# A nanobody against the helical face of an HxlR-family regulator

An asparagine stood among the mostly nonpolar side chains of this site, offering hydrogen bonds to a binder's backbone. It belonged to the target, an HxlR-family transcriptional regulator from Terriglobus roseus, and the binder was a nanobody. Every structure and every verdict on binding here came from computation, not measurement.

Target sequence: MPVDRKRFSSCPIERTLAVLSGRWKAVVVLNLFSGSKRYSDLLRHATGVTERVLTQVLRELEEDGVVQKTDGFWRLTELGFNLIAAMNGLLAWGVQHANALPER

Starting nanobody: QVQLVESGGGLVQTGGSLRLSCAASGRTLSDYTVGWFRQAPGKEREFVSSILVPRGRTFYANSVKGRFTISRDNAKNTVYLQMNSLKAEDTAVYYCAALDAKIPFWRLEEFYEYWGQGTQVTVSS

The two are predicted to dock like this:
């Protein structure tokens, strides 16, 4: 059954979470930070991802305007870079408040 | 191996300006994100600004946006922090640091590999 990935909520936080939904979305976006990569490079660097999952992740990120494919290479768009900047803020928040968020 | 030396710190009045320099030796900064961090007495070190490669994207802590400007001079292998409209709360030791350009965590000090010794900035009223 196809999932309607392009239906965004009017709530900005829900729209943001939809863009990064799933296990591998953030991994792929962060991997492309260092430069454009071929599909085979992404598959090699994302240890444990299957081809089916990686293909779907890339398609969804492209549909959301986060990545684009040019001449066989996947790369971040400007939106994709801005997303990594936002992720930096969330990571910094998590580190700063780790004592308030105990691991189980 | 990259060696970083900060300069340009000092005493300045509120509303004044200073320009900090971070000069690198050993390797070119063209492969490194350069960040500025600061530590006030009794506080944890905090992110101030960074400049990335290859496009030279810049990022700022909210507390300094609009007042501070980070820039890079590749010919001099040096990164600058222009600090305008200085406030008492900007008083701190300022550190420059270098992060492998491939690492996407420029706000997180634990990922920065090389650090300068720091330069004191004191803002008085």
């Amino acid at each position: 059954m196809p999932v309607d990935r392009k239906r965004f909520s009017s709530c900005p936080i829900e729209r943001t979470l939809a863009v990064l939904s799933g296990r591998w979305k953030a991994v792929v976006v962060l991997n492309l930070f260092s430069g454009s990569k071929r599909y085979s490079d992404l598959l090699r660097h994302a240890t444990g991802v299957t081809e089916r999952v990686l293909t779907q992740v890339l398609r969804e990120l492209e549909e959301d305007g986060v990545v684009q494919k040019t001449d066989g290479f996947w790369r971040l768009t400007e939106l994709g870079f801005n997303l990594i900047a936002a992720m930096n803020g969330l990571l910094a928040w998590g580190v700063q408040h780790a004592n308030a968020l105990p691991e189980r | 191996q990259v060696q970083l030396v900060e300069s340009g710190g000092g005493l300045v009045q509120t509303g004044g300006s200073l320009r900090l320099s971070c000069a690198a030796s050993g390797r070119t900064l063209s492969d490194y994100t350069v960040g500025w961090f600061r530590q006030a007495p009794g506080k944890e070190r905090e992110f101030v600004s960074s400049i990335l490669v290859p496009r030279g994207r810049t990022f700022y802590a909210n507390s300094v946006k609009g007042r501070f400007t980070i820039s890079r001079d590749n010919a001099k292998n040096t990164v600058y922090l222009q600090m305008n409209s200085l406030k008492a709360e900007d008083t701190a030791v300022y550190y420059c640091a270098a992060l492998d350009a491939k690492i996407p965590f420029w706000r997180l000090e634990e990922f920065y590999e090389y650090w300068g010794q720091g330069t004191q900035v004191t803002v008085s009223s």

Residues are numbered sequentially along each chain, not by an antibody scheme. The target's Asn88 hydrogen-bonded to the CDR3 backbone at Pro104, Trp106 and Arg107. CDR2 reached the target's Phe33, Phe81 and Ala85, while its Arg55 and Arg57 formed salt bridges with the target's Glu78. Each variant was built on the current lead, initially the starting nanobody, and compared with it.

## Around the target's Phe33

The binder was altered by L52D in CDR2, and its predicted grip loosened sharply. Leu52 had rested against the target's Phe33, and the variant could not be placed reliably. A carboxylate probably paid heavily for shedding water beside an aromatic ring.

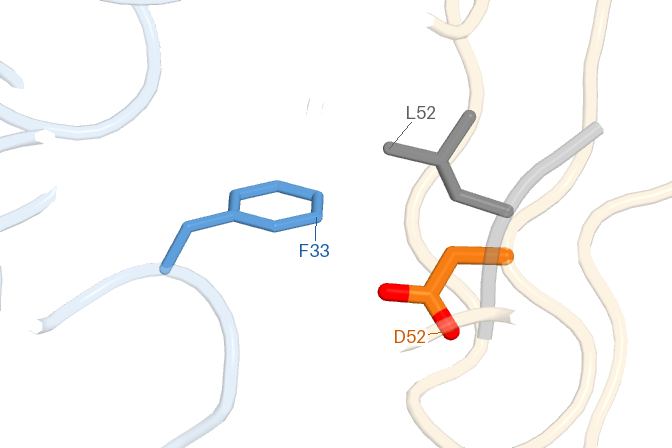
L52D beside the target's Phe33, with the old side chain gray, the new one orange and target residues blue. Throughout, dashed lines are the polar contacts of just the one model drawn; some don't hold up in repeat predictions, and the text doesn't count them.

I103V/P104Y/F105V in CDR3 seemed to diminish predicted affinity greatly. Ile103 had only grazed the target's Phe33, but Pro104 had lain against its Leu30 and Phe33, and Phe105 against its Leu30 and Leu91. No dependable arrangement emerged. Losing proline's rigidity or phenylalanine's reach could each have been responsible.

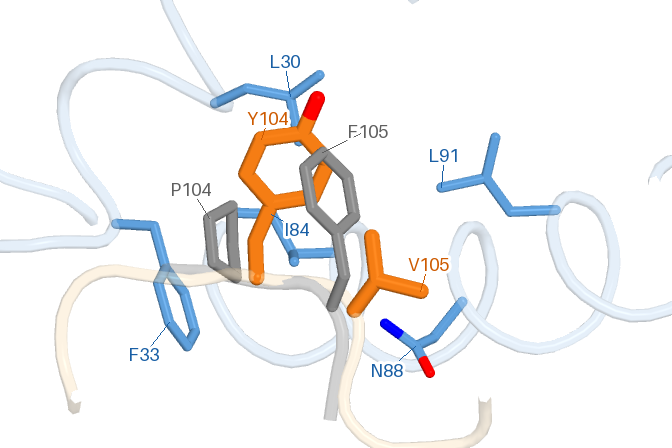
P104Y/F105V near the target's Leu30, Phe33, Asn88 and Leu91.

With A101G in CDR3, modelled binding was about the same as for the current lead. Alanine and glycine both merely brushed the target's Phe33, so the methyl group apparently contributed little. The swap was not kept.

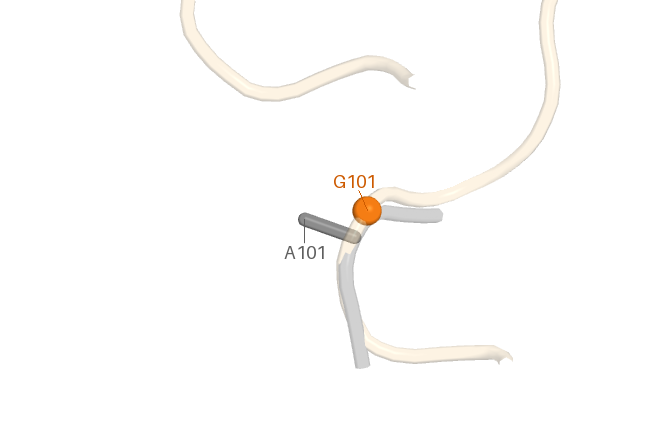
A101G, with no target residue near enough to be drawn.

## The Val95 edge and the Phe81 flank

The CDR3 swap E110K tightened the predicted grip. Glu110 had skimmed the target's Val95, whereas lysine made no lasting contact, so direct contacts did not explain the gain. This variant became the current lead, in which the binder's Leu108 also reached the target's Val95 and its Phe59 touched the target's Phe81.

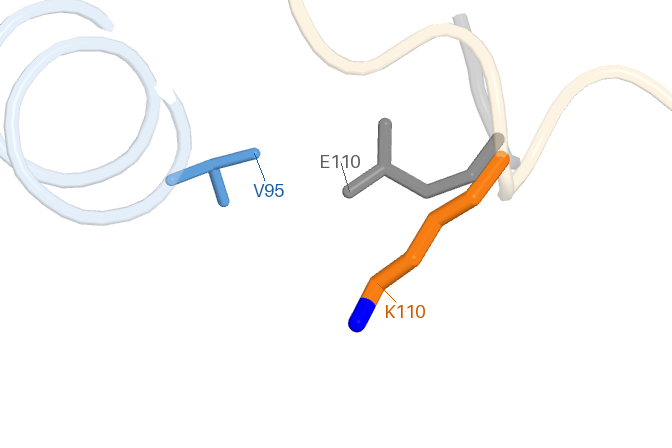
E110K near the target's Val95.

P54I/F105W/L108V seemed to leave predicted affinity about intact. In CDR2, Ile54 grazed the target's Ser34, where proline had made no stable contact. In CDR3, the larger Trp105 added the target's Met87 and Asn88 to Leu30 and Leu91, while Val108 fell short of Val95. The binder's Lys110 and Phe111 gained contacts, but its Arg55, Phe59 and Lys102 lost some. Gains and losses may have cancelled, and the lead stood.

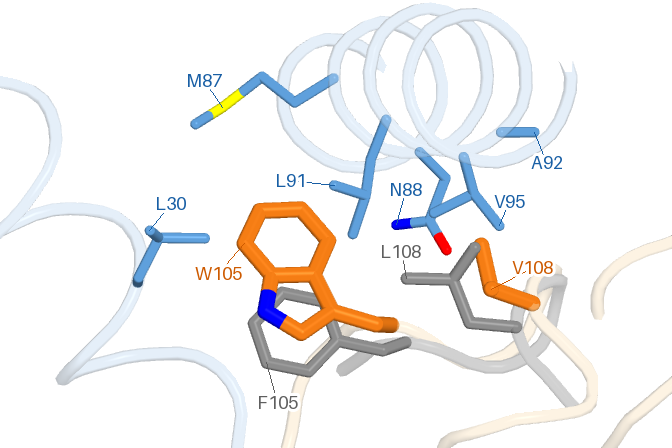
F105W/L108V among the target's Leu30, Met87, Asn88, Leu91, Ala92 and Val95.

With F59Y in CDR2, modelled binding was weaker than for the current lead. Phenylalanine had touched the target's Phe81 and Ala85, but tyrosine kept only Ala85. The binder's Arg55 traded its salt bridge with the target's Glu78 for contact with Phe81, suggesting that the added hydroxyl disturbed this flank.

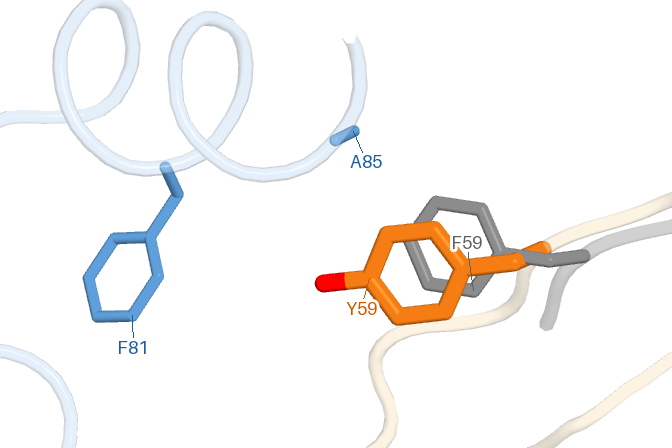
F59Y beside the target's Phe81 and Ala85.

The binder was altered by L108V alone, and its predicted grip loosened. The shorter side chain retained the target's Leu91 and Ala92 but missed Val95, and the Arg55 salt bridge lapsed too. Valine probably covered this nonpolar patch less fully.

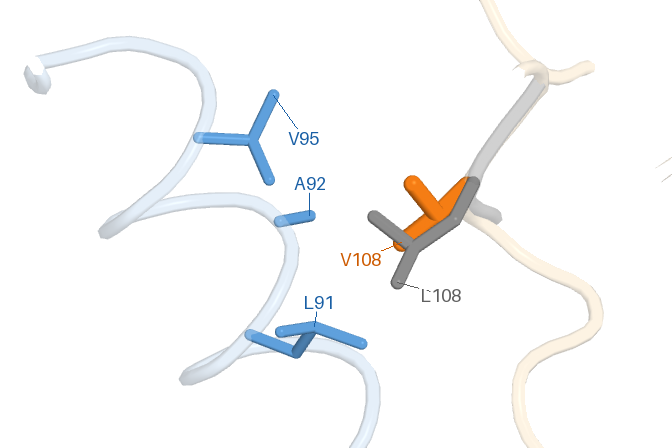
L108V facing the target's Leu91, Ala92 and Val95.

F59T/R107V/L108Y seemed to leave computed affinity roughly unchanged. Thr59 gave up the target's Phe81 and Ala85, though the binder's Arg55 moved against Phe81. Val107 kept the hydrogen bond to the target's Asn88, which needed only backbone, and added contact with Leu91. Tyr108 touched the target's Leu91 and Val95 but lost Ala92. The lead stayed as it was.

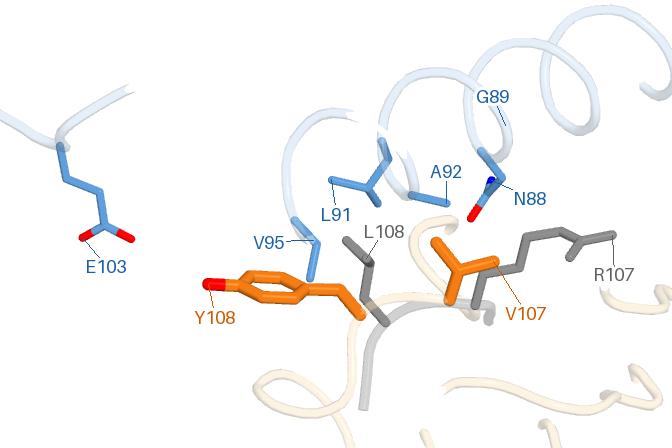
R107V/L108Y near the target's Asn88, Leu91, Ala92 and Val95.

## CDR3 across the target's Leu30 and Leu91

With F105I/R107T/L108W in place, modelled binding was far weaker than for the current lead. The original residues had together covered the target's Leu30, Asn88, Leu91, Ala92 and Val95, and the variant found no trustworthy position. A smaller side chain at 105 and a bulkier one at 108 may have fitted poorly, but no swap was isolated.

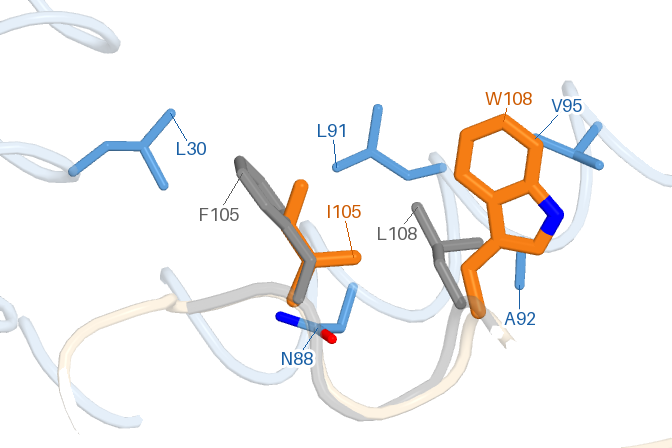
F105I/L108W laid onto the earlier design's pose, near the target's Leu30, Asn88 and Leu91.

The binder was altered by F59Y/A101P/L108T, and its predicted grip stayed much as it was. Tyr59 again lost the target's Phe81, Pro101 brushed Phe33 as alanine had, and the small, polar Thr108 touched only Val95. The contacts did not show what offset F59Y, which had been costly alone. These swaps were dropped.

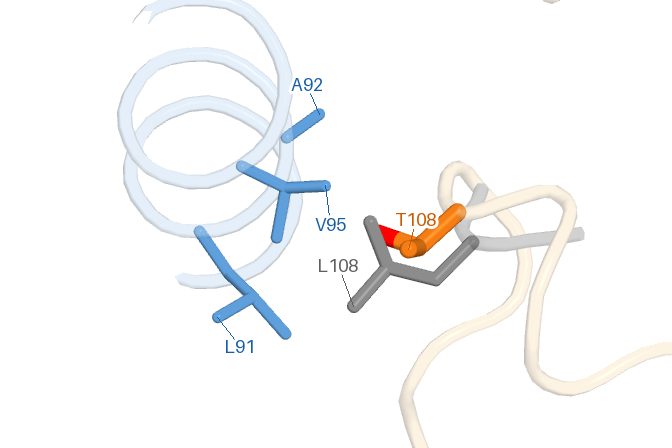
L108T beside the target's Leu91, Ala92 and Val95.

I103Y/P104Y/F105Y seemed to diminish predicted affinity severely. Tyrosines replaced the stretch that had faced the target's Leu30, Phe33 and Leu91, and no credible placement resulted. P104Y had also featured in an earlier collapse, making crowding at 104 a plausible but unproven cause.

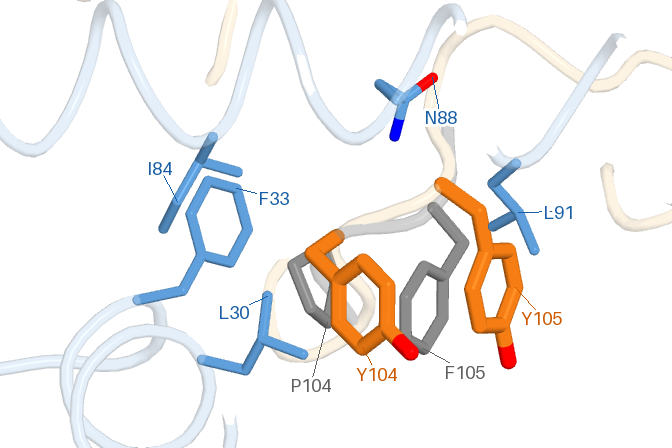
P104Y/F105Y near the target's Leu30, Phe33, Ile84 and Leu91.

## The helix around the target's Asn88

With F105W/W106F/R107M in place, modelled binding was far stronger than for the current lead. Trp105 again extended to the target's Met87 and Asn88. The smaller Phe106 released the target's Phe81 and Ile84 but held Phe33 and Ala85, and the uncharged Met107 lay against Ala85 and Asn88, leaving Ala92. The backbone hydrogen bonds survived.

The binder's Leu108 now met the target's Asn88, and its Phe111 met Leu91. Its Arg55, however, lost the salt bridge and sat near the target's like-charged Arg75. Redistributing aromatic bulk may have seated the loop better, though no single swap could be credited. This variant became the current lead.

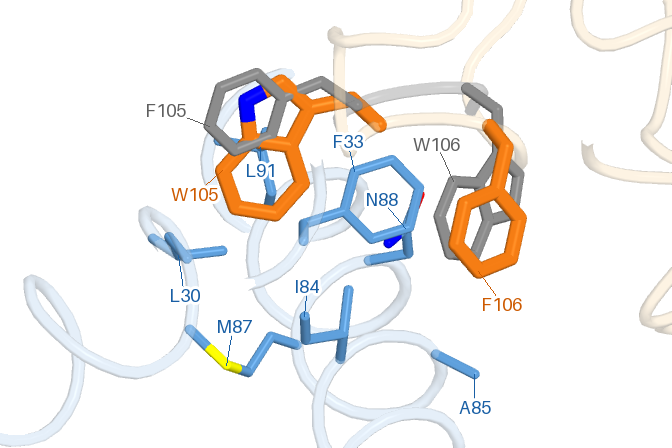
F105W/W106F among the target's Leu30, Phe33, Ala85, Met87, Asn88 and Leu91.

The swap L108F loosened the predicted grip drastically. Phenylalanine reached the target's Val95 but lost Asn88, and the binder's Phe111 left the target's Leu91. Even Arg55 moving clear of the target's Arg75 did not compensate. The rigid ring probably disturbed its neighbors in this version of the loop.

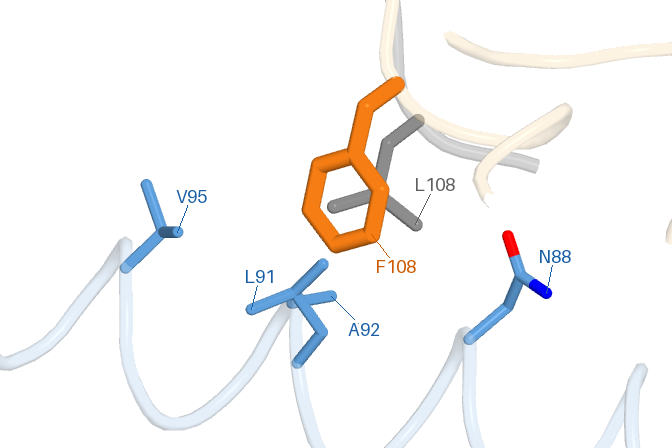
L108F against the target's Asn88, Leu91, Ala92 and Val95.

F106V seemed to diminish predicted affinity. Valine retained the target's Phe33 and the backbone bond to Asn88 but lost Ala85, while the binder's Phe59 parted from the target's Phe81. Spanning Phe33 and Ala85, as both aromatic residues had, apparently required a larger side chain.

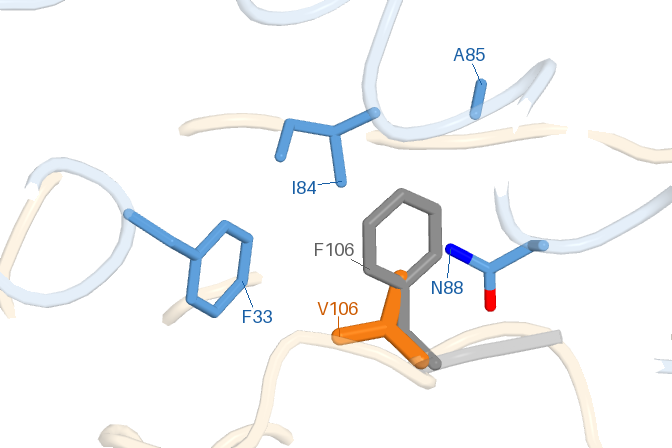
F106V near the target's Phe33, Ile84, Ala85 and Asn88.

With P104S/L108I/F111S in place, modelled binding was weaker than for the current lead. Ser104 kept its backbone bond but lost the target's Leu30, Ile108 lost Asn88, and Ser111 no longer reached Leu91. Reduced nonpolar coverage was a likely cause, although the swaps could not be separated.

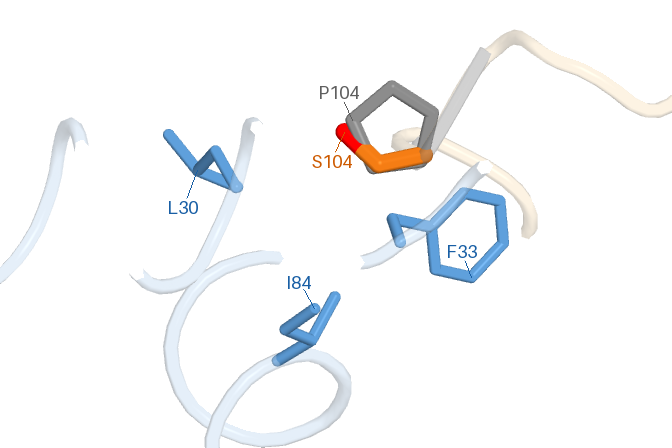
P104S beside the target's Leu30, Phe33 and Ile84.

The binder was altered by A101V/F106L/L108Y, and its predicted grip loosened greatly. The variant could not be positioned with any certainty. It removed the ring spanning the target's Phe33 and Ala85 and added one by Leu91, echoing the costs of F106V and L108F. The part played by Val101 remained unknown.

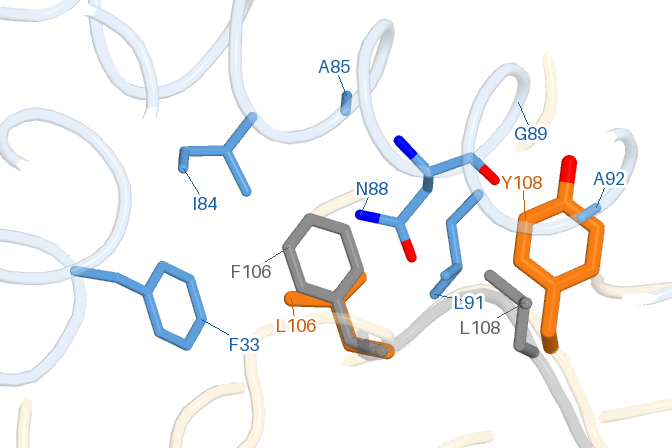
F106L/L108Y near the target's Phe33, Ala85, Asn88, Leu91 and Ala92.

## The interface as a whole

The best design carried F105W/W106F/R107M/E110K. It was predicted to bind far better than the starting nanobody, with moderate confidence in its modelled interface.

Final nanobody: QVQLVESGGGLVQTGGSLRLSCAASGRTLSDYTVGWFRQAPGKEREFVSSILVPRGRTFYANSVKGRFTISRDNAKNTVYLQMNSLKAEDTAVYYCAALDAKIPWFMLEKFYEYWGQGTQVTVSS

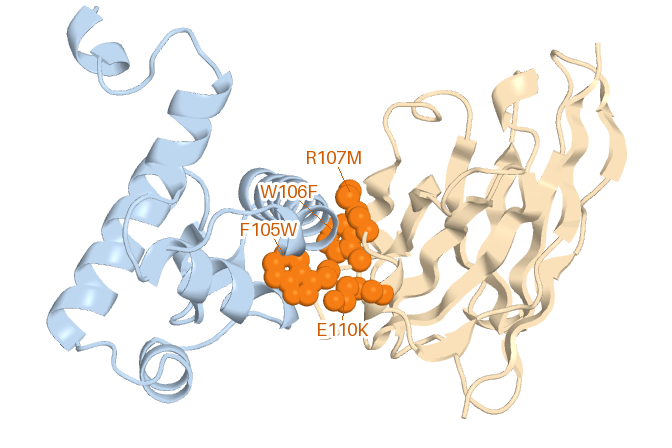
The final complex, with the target pale blue, the binder pale orange and side chains that differ from the start as orange spheres.

The predictions favored a CDR3 that offered its backbone to the target's Asn88 and surrounded it with nonpolar side chains. The preferred set was proline at 104, tryptophan at 105 over the target's Leu30, Met87 and Leu91, phenylalanine at 106 between its Phe33 and Ala85, methionine at 107 and leucine at 108. The binder's Phe111 added cover on the target's Leu91, and lysine was favored over glutamate at 110. In CDR2, Leu52 and Phe59 supplied nonpolar contact, while Arg57 paired with the target's Glu78.

The models argued against aspartate at 52, valine at 106, and lone swaps to tyrosine at 59 or to valine or phenylalanine at 108. Tyrosine at 104 and smaller side chains at 105 also looked best avoided, though they were tested only in combination.